# Designing a nanobody against a bacterial nuclease domain

Our target is a bacterial protein containing a Phage-Barnase-EndoU-ColicinE5/D-RelE like nuclease 3 domain, and the chain we use may be just one domain of it. The site combines strands near the N-terminus with one face of a helix.

Here is the target: MENKWIFETVDYKGTPVVLSRDTWHTKAGNDKEGTHPEIRDYLEDVKTTVEAPDLVSRSTRDERSCIFYKLRIGRGVFAGKHLVVVVKYVKETTGLKGYVSTMYISRNVYSKGVQLWPEKKIQTK

And here is the starting binder, a nanobody: QVQLVESGGGLVQVGGSLRLSCVVSGSIPDVYVMGWYRQAPGKRREMVADIGPFGSTNYAGSVKGRFTISRDNAKKTSYLQMNNVKPEDTGVYYCRLVSGKHYWGQGTQVTVSS

The predicted pose of the binder on its target:
Amino acid sequence: MENKWIFETVDYKGTPVVLSRDTWHTKAGNDKEGTHPEIRDYLEDVKTTVEAPDLVSRSTRDERSCIFYKLRIGRGVFAGKHLVVVVKYVKETTGLKGYVSTMYISRNVYSKGVQLWPEKKIQTK
Amino acid sequence: QVQLVESGGGLVQVGGSLRLSCVVSGSIPDVYVMGWYRQAPGKRREMVADIGPFGSTNYAGSVKGRFTISRDNAKKTSYLQMNNVKPEDTGVYYCRLVSGKHYWGQGTQVTVSS
């Protein structure tokens, strides 16, 4: 089904990541208001956040999920706020593949899990 | 070292057609996205089209139905077929490759004349 994906891209490590039409419509809305309607104008920013995040942490709620952040990307009434994209990774026959499970605008960065990106500093001493 | 080289730009008349090509040289992973972006003078670079590693395509609303993106994985080449071009399609067209790392070509000029 060529139209079931809103986008297909790769994350910062080169792993394929998709956003389904169902997930997008559930969150951003279509004929009904979505659970995160503020995200409606941020579709390209969601894709870019997956491709080039400012911060990635492992989810403490689901070990297969990572939380992607793009900092201070909000516009208008969301100025100074952050974009959050949660990606769940599943092993498939073609390898590891990520599925965007939710996305929203947040005032704060609630990164309680292990930081995966940026990587830890390397000390030579 | 990875390099992206665009070709096929030039002058095209309103309503005409033009085909852009982007050839990737160097070593890259097997999974990547290829895309085309454009920038008119004084404007921000904007997405035109991209194509995922398994063939899913995405288009800016302003070009949907007129432009078609495709790729030849064996040749590591992306194509942008531009049909029914308009003056607002004028700009520098950049090839982009995303594989974890992000690569850009140097751009090819497209000028739509009346």

We number sequentially along each chain, without an antibody scheme. The target's strands present E8, T9, V10 and P16, while its helix presents the charged E44, K47 and E51. Every structure and outcome here is a computed view of the interface, and none comes from an experiment. Each variant is made from the best design so far, the parent sequence, and compared with it. Swaps are always in the binder.

1. We begin in CDR2 with F54M, replacing a phenylalanine that rests against the target's E8 and P16. Predicted affinity falls sharply. The variant has no reliable placement on the target, so we cannot read new contacts. A flat ring often sits well against proline, and flexible methionine is probably a poor substitute.

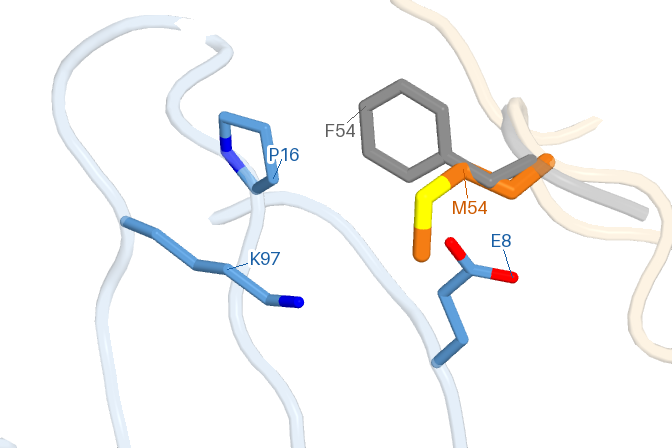
F54M near target E8, P16 and K97, with the old side chain in gray, the new one in orange and target residues in blue. The close-ups each come from a single predicted structure, whose polar contacts are dashed; the discussion ignores those that don't recur across predictions.

2. Next come V31L in CDR1, D50E in CDR2 and H102N in CDR3. V31 touches target P16, D50 forms a salt bridge with target K47, and H102 lies against target E51 and A52, hydrogen bonding to the E51 backbone. The result is a large fall in predicted affinity, with the binding geometry left uncertain. Glutamate keeps the charge but may overreach the salt bridge, although any of these swaps could be responsible.

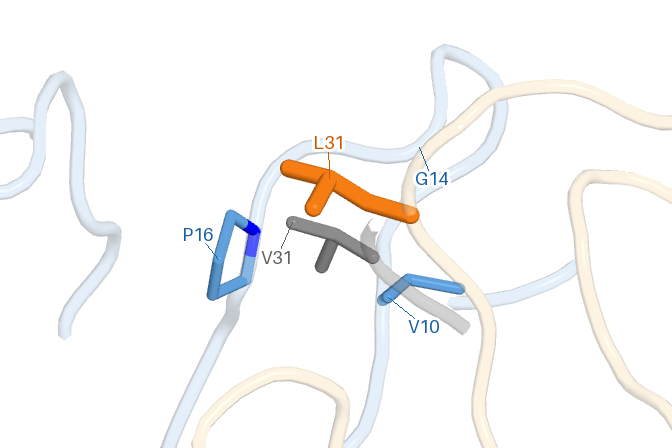
V31L beside target V10, G14 and P16.

3. Now take V33I in CDR1 with R96A and S99G in CDR3. V33 sits on target T9 and V10, R96 pairs with target E51, and S99 only grazes the target. Predicted affinity drops a long way, and no convincing complex emerges. Alanine cannot form arginine's salt bridge, which makes R96A a natural suspect, though it is not tested alone.

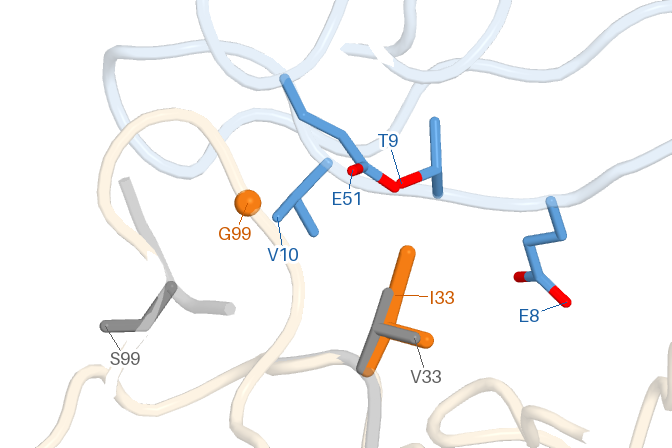
V33I and S99G laid onto the parent's pose, with target E8, T9, V10 and E51.

4. N58V changes a CDR2 asparagine that lightly brushes target I6 and K47. Predicted affinity falls steeply, and the binder's position becomes unclear. Such faint contacts do not explain the loss. Perhaps the site needs a polar amide here, or has trouble fitting a branched valine.

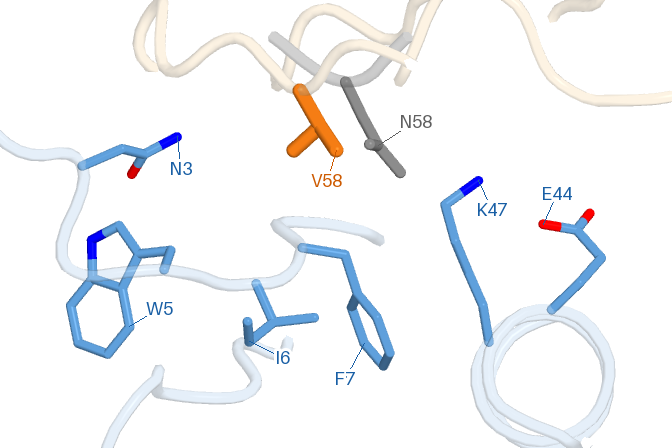
N58V among target N3, W5, I6, F7, E44 and K47.

5. This variant combines Y32W and V33M in CDR1 with G52E in CDR2. V33 contacts target T9 and V10, while Y32 just reaches target V10 and G52 just reaches target E8. We see a large fall in predicted affinity and no dependable pose. Every swap adds bulk, and G52E also puts an acid near target E8, so crowding and repulsion are both plausible.

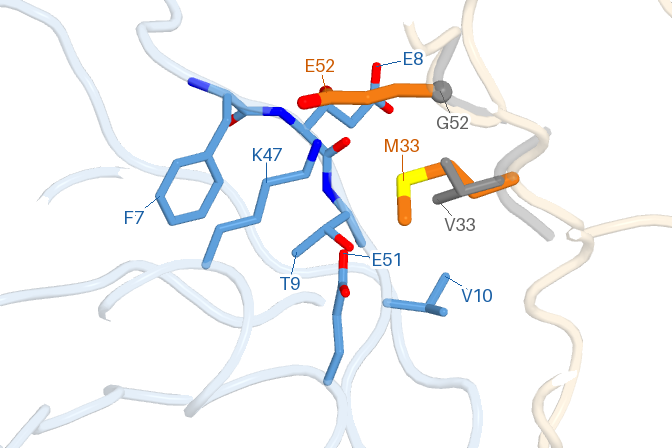
V33M and G52E overlaid on the parent's pose, near target F7, E8, T9 and V10.

6. Consider F54Y and S56N in CDR2, together with V98A in CDR3. F54 lies on target E8 and P16, S56 hydrogen bonds to that E8 through backbone and side chain, and V98 touches target V10 and E51. Predicted affinity falls. The new contacts are uncertain, but changing both CDR2 residues may disturb the fit around E8. We cannot separate their effect from that of V98A.

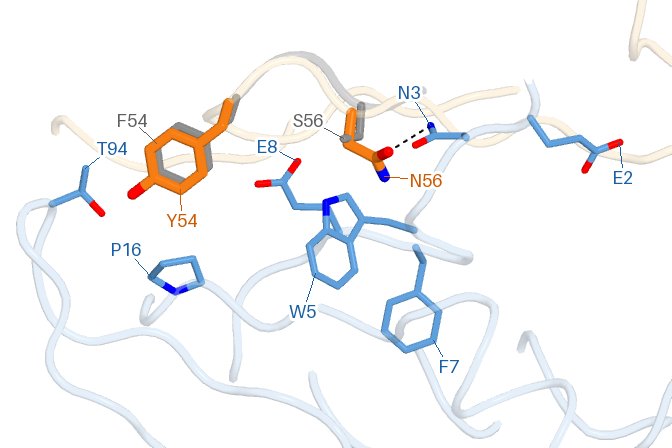
S56N and F54Y, with target residues including W5, F7, E8 and P16.

7. Here each CDR takes a swap: V31T, P53V and G100R. V31 meets target P16, P53 leans on target E8, and G100 skims the target stretch from V10 to G14. Down goes predicted affinity, with no trustworthy placement to inspect. Losing proline's rigidity or glycine's freedom could reshape a loop, and threonine offers P16 a more polar partner.

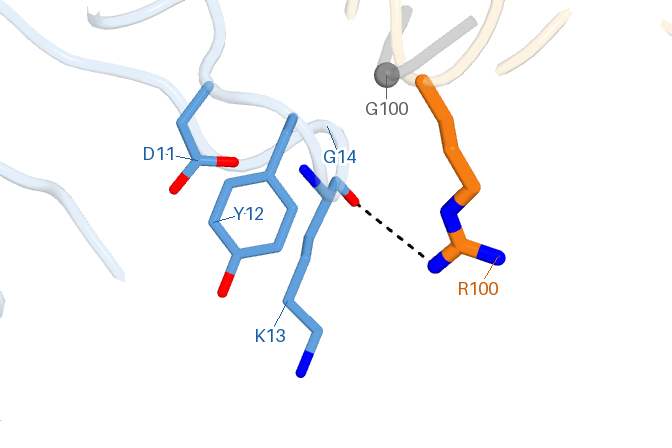
G100R beside target D11, Y12, K13 and G14.

8. D50Y in CDR2 and R96Y in CDR3 put tyrosines where the binder has salt bridges to target K47 and E51, respectively. Predicted affinity falls heavily, and the complex is poorly defined. The likely reason is that bulky, neutral rings cannot replace the complementary charges facing the helix.

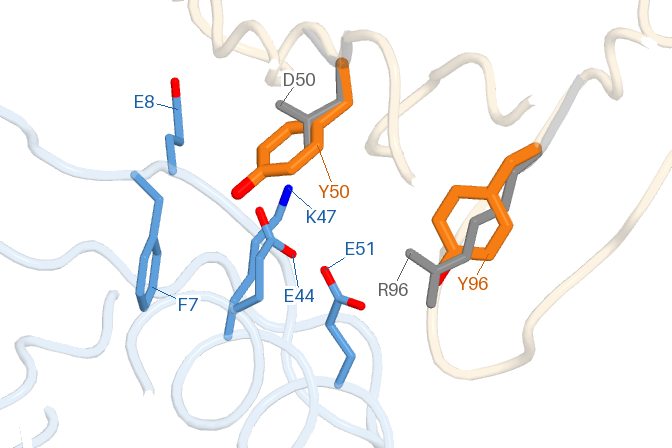
D50Y and R96Y placed on the parent's pose, near target E44, K47 and E51.

9. We turn to V31Y and V33A in CDR1, with V98A in CDR3. On the target, V31 touches P16, V33 touches T9 and V10, and V98 touches V10 and E51. Predicted affinity rises sharply, and this becomes the parent sequence. Y31 keeps the P16 contact and adds a hydrogen bond to the backbone of target T94. A33 stays on target T9 and A98 on target E51, but both let go of V10. Elsewhere, framework Y37 gains a hydrogen bond to target K47, P53 settles against target T9, and the G55 backbone bonds to target E8, while H102 loses its bond to the E51 backbone. The smaller side chains may let the binder seat more closely while tyrosine extends its reach. The credit belongs to the set, especially as V98A also appears in variant 6.

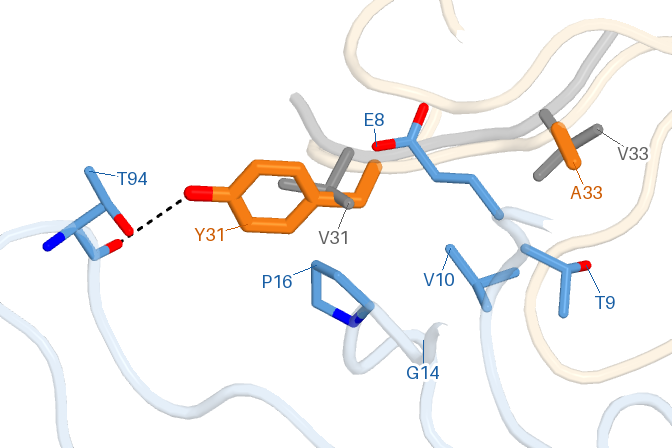
V31Y and V33A with target E8, T9, V10, G14, P16 and T94.

10. On this new parent, G52H replaces the CDR2 glycine that makes only glancing contact with target E8. Predicted affinity falls a long way, leaving no clear binding pose. Together with variant 5, this suggests there is little room for a side chain here, whatever its charge.

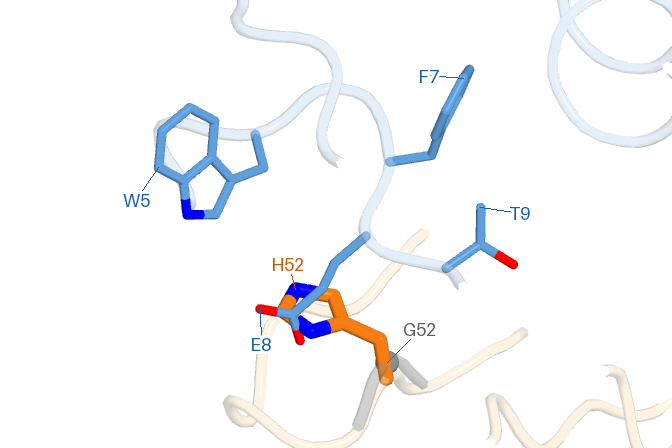
G52H superimposed on the parent's pose, with target W5, F7, E8 and T9.

11. Now we pair F54N in CDR2 with R96K in CDR3. F54 covers target E8 and P16 and makes a backbone hydrogen bond to E8. R96 bridges to target E51 while lying close to the like-charged target K47. The fall in predicted affinity is large, and the interface cannot be placed with confidence. Asparagine gives up the ring, and lysine keeps the charge without arginine's broad hydrogen-bonding head. Either change could matter.

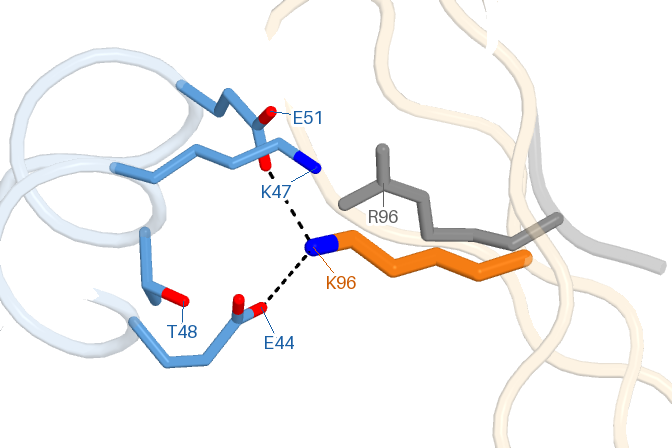
R96K facing target E44, K47, T48 and E51.

12. R96Y now comes alone, replacing the CDR3 arginine that sits by target K47 and pairs with target E51. Predicted affinity plunges, and no settled pose is found. With the position isolated, we can infer that any relief from repulsion by K47 is outweighed by the lost salt bridge, the ring's bulk, or both.

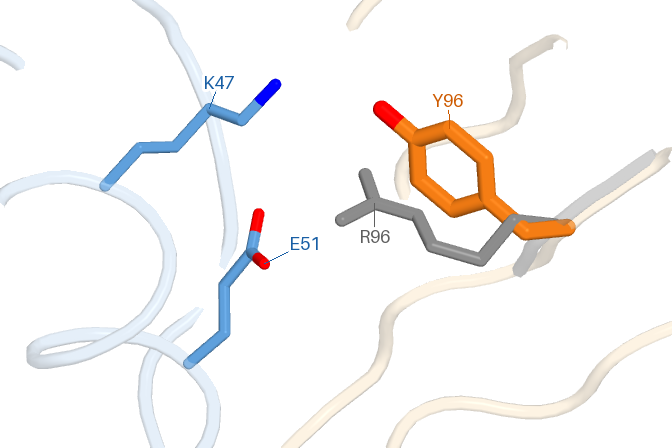
R96Y laid onto the parent's pose, beside target K47 and E51.

13. Further along CDR3, G100V changes a glycine whose backbone hydrogen bonds to the backbone of target D11. Predicted affinity falls. V100 rests against target K13 instead, and P53 picks up target P16. On the helix side, however, Y37 loses its bond to target K47, A98 leaves target E51, and H102 leaves target T48. Making room for valine seems to shift the binder away from the helix.

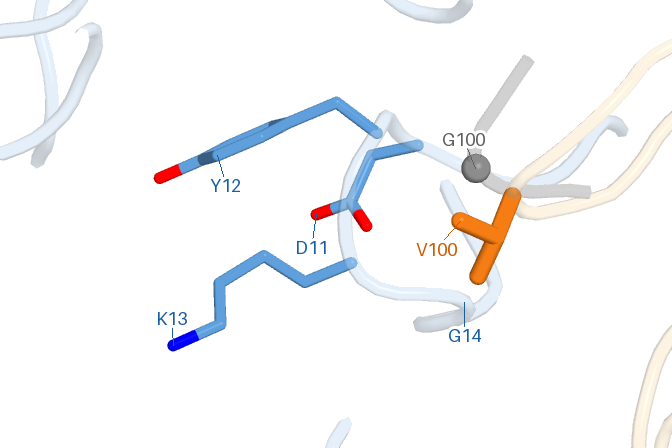
G100V next to target D11, Y12, K13 and G14.

14. This variant brings G52F and S56E in CDR2, plus S99V in CDR3. G52 grazes target E8, S56 presses against it and offers a backbone hydrogen bond, and S99 brushes target V10 and G14. Predicted affinity drops steeply, with no reliable complex to examine. A ring at position 52 would fit our crowding explanation, and E56 may also repel target E8.

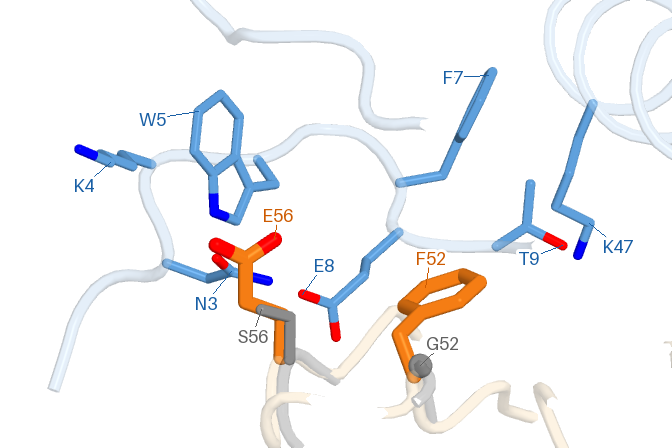
S56E and G52F overlaid on the parent's pose, with target residues including N3, W5, F7 and E8.

15. F54H exchanges one ring for another at the CDR2 position lying over target E8 and P16. There is a large fall in predicted affinity. H54 keeps the P16 contact and the backbone bond to E8, and trades packing against E8 for a side-chain hydrogen bond. Meanwhile, the backbone bonds from G55 to target E8 and from G100 to target D11 disappear. Phenylalanine's larger, nonpolar face is apparently worth more than the added bond.

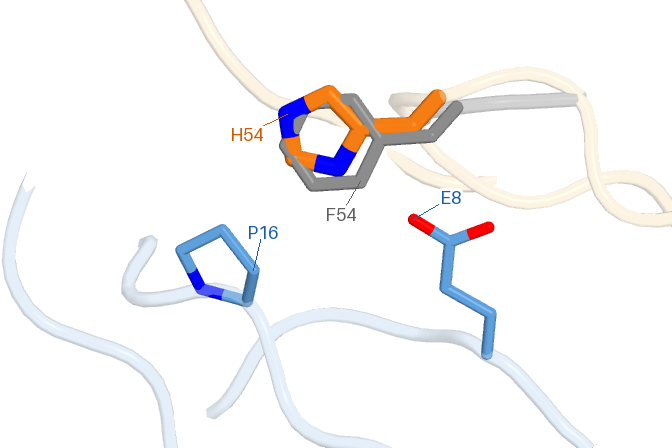
F54H against target E8 and P16.

16. Next are D30S in CDR1 and S99A in CDR3. D30 has no lasting contact with the target, and S99 only skims target V10 and G14. Predicted affinity rises, so both swaps join the parent sequence. S30 likewise makes no steady contact, A99 just reaches V10, and the backbone bond between G100 and target D11 is lost. These contacts do not explain the gain. Removing a negative charge may help against an acid-rich site, but neither swap is tested alone.

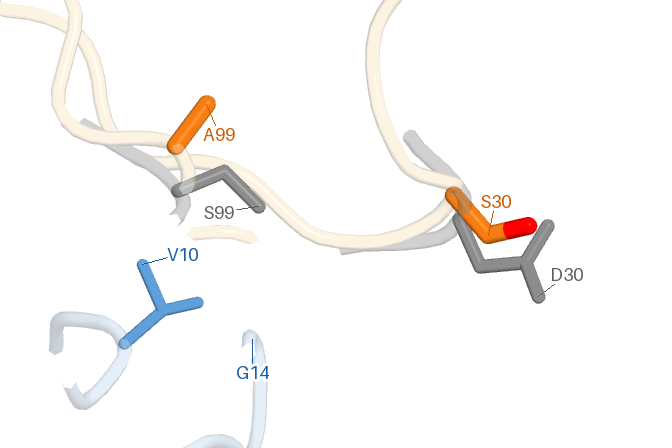
S99A and D30S, shown with target V10 and G14.

17. H102I replaces a CDR3 histidine that now lies against target T48 and E51 and hydrogen bonds to E51. Predicted affinity goes up, and we keep the swap. I102 nestles against target E51 and A52 without that hydrogen bond, while P53 loses a contact with target V10. A branched, nonpolar side chain probably suits the surface formed by A52 and the carbon stem of E51.

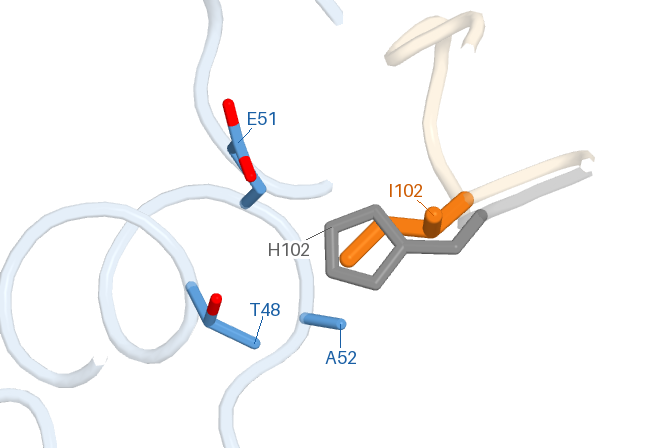
H102I beside target T48, E51 and A52.

The best design is therefore variant 17, which carries D30S, V31Y, V33A, V98A, S99A and H102I. Its predicted affinity is far above that of the starting nanobody, and its interface is modelled with confidence.

Its sequence is: QVQLVESGGGLVQVGGSLRLSCVVSGSIPSYYAMGWYRQAPGKRREMVADIGPFGSTNYAGSVKGRFTISRDNAKKTSYLQMNNVKPEDTGVYYCRLAAGKIYWGQGTQVTVSS

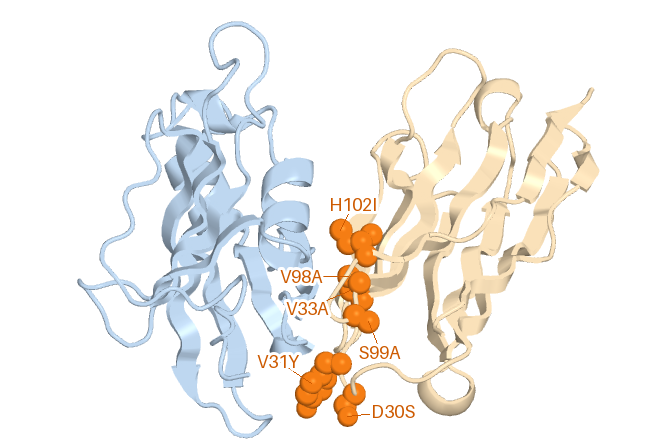
The whole final complex, with the target in pale blue, the binder in pale orange and side chains that differ from the start as orange spheres.

So what does this target want from a binder? Along the strands, the predictions favor a CDR2 that fits closely around target E8: glycine at 52, proline at 53, and phenylalanine at 54 reaching across to target P16. The backbones of F54, G55 and S56 supply hydrogen bonds to E8. They also favor asparagine at 58, which in the final model bonds to target N3 and to the backbones of target W5 and I6.

At the helix, the predictions favor complementary charges, with D50 facing target K47 and R96 facing target E51, though only R96 is tested alone. Framework Y37 adds hydrogen bonds to target E44 and K47, and nonpolar isoleucine at 102 covers target E51 and A52. Tyrosine at 31, reaching target P16 and T94, is favored as a set with small alanines at 33 and 98. S30 and A99 are favored as a pair, for reasons the contacts leave open.

The predictions argue against adding bulk at glycines 52 and 100, replacing the F54 ring with something flexible or polar, putting valine at 58, and giving up the salt bridges. They also caution against judging a swap by a hydrogen bond alone: predicted affinity falls when position 54 gains one and rises when position 102 loses one.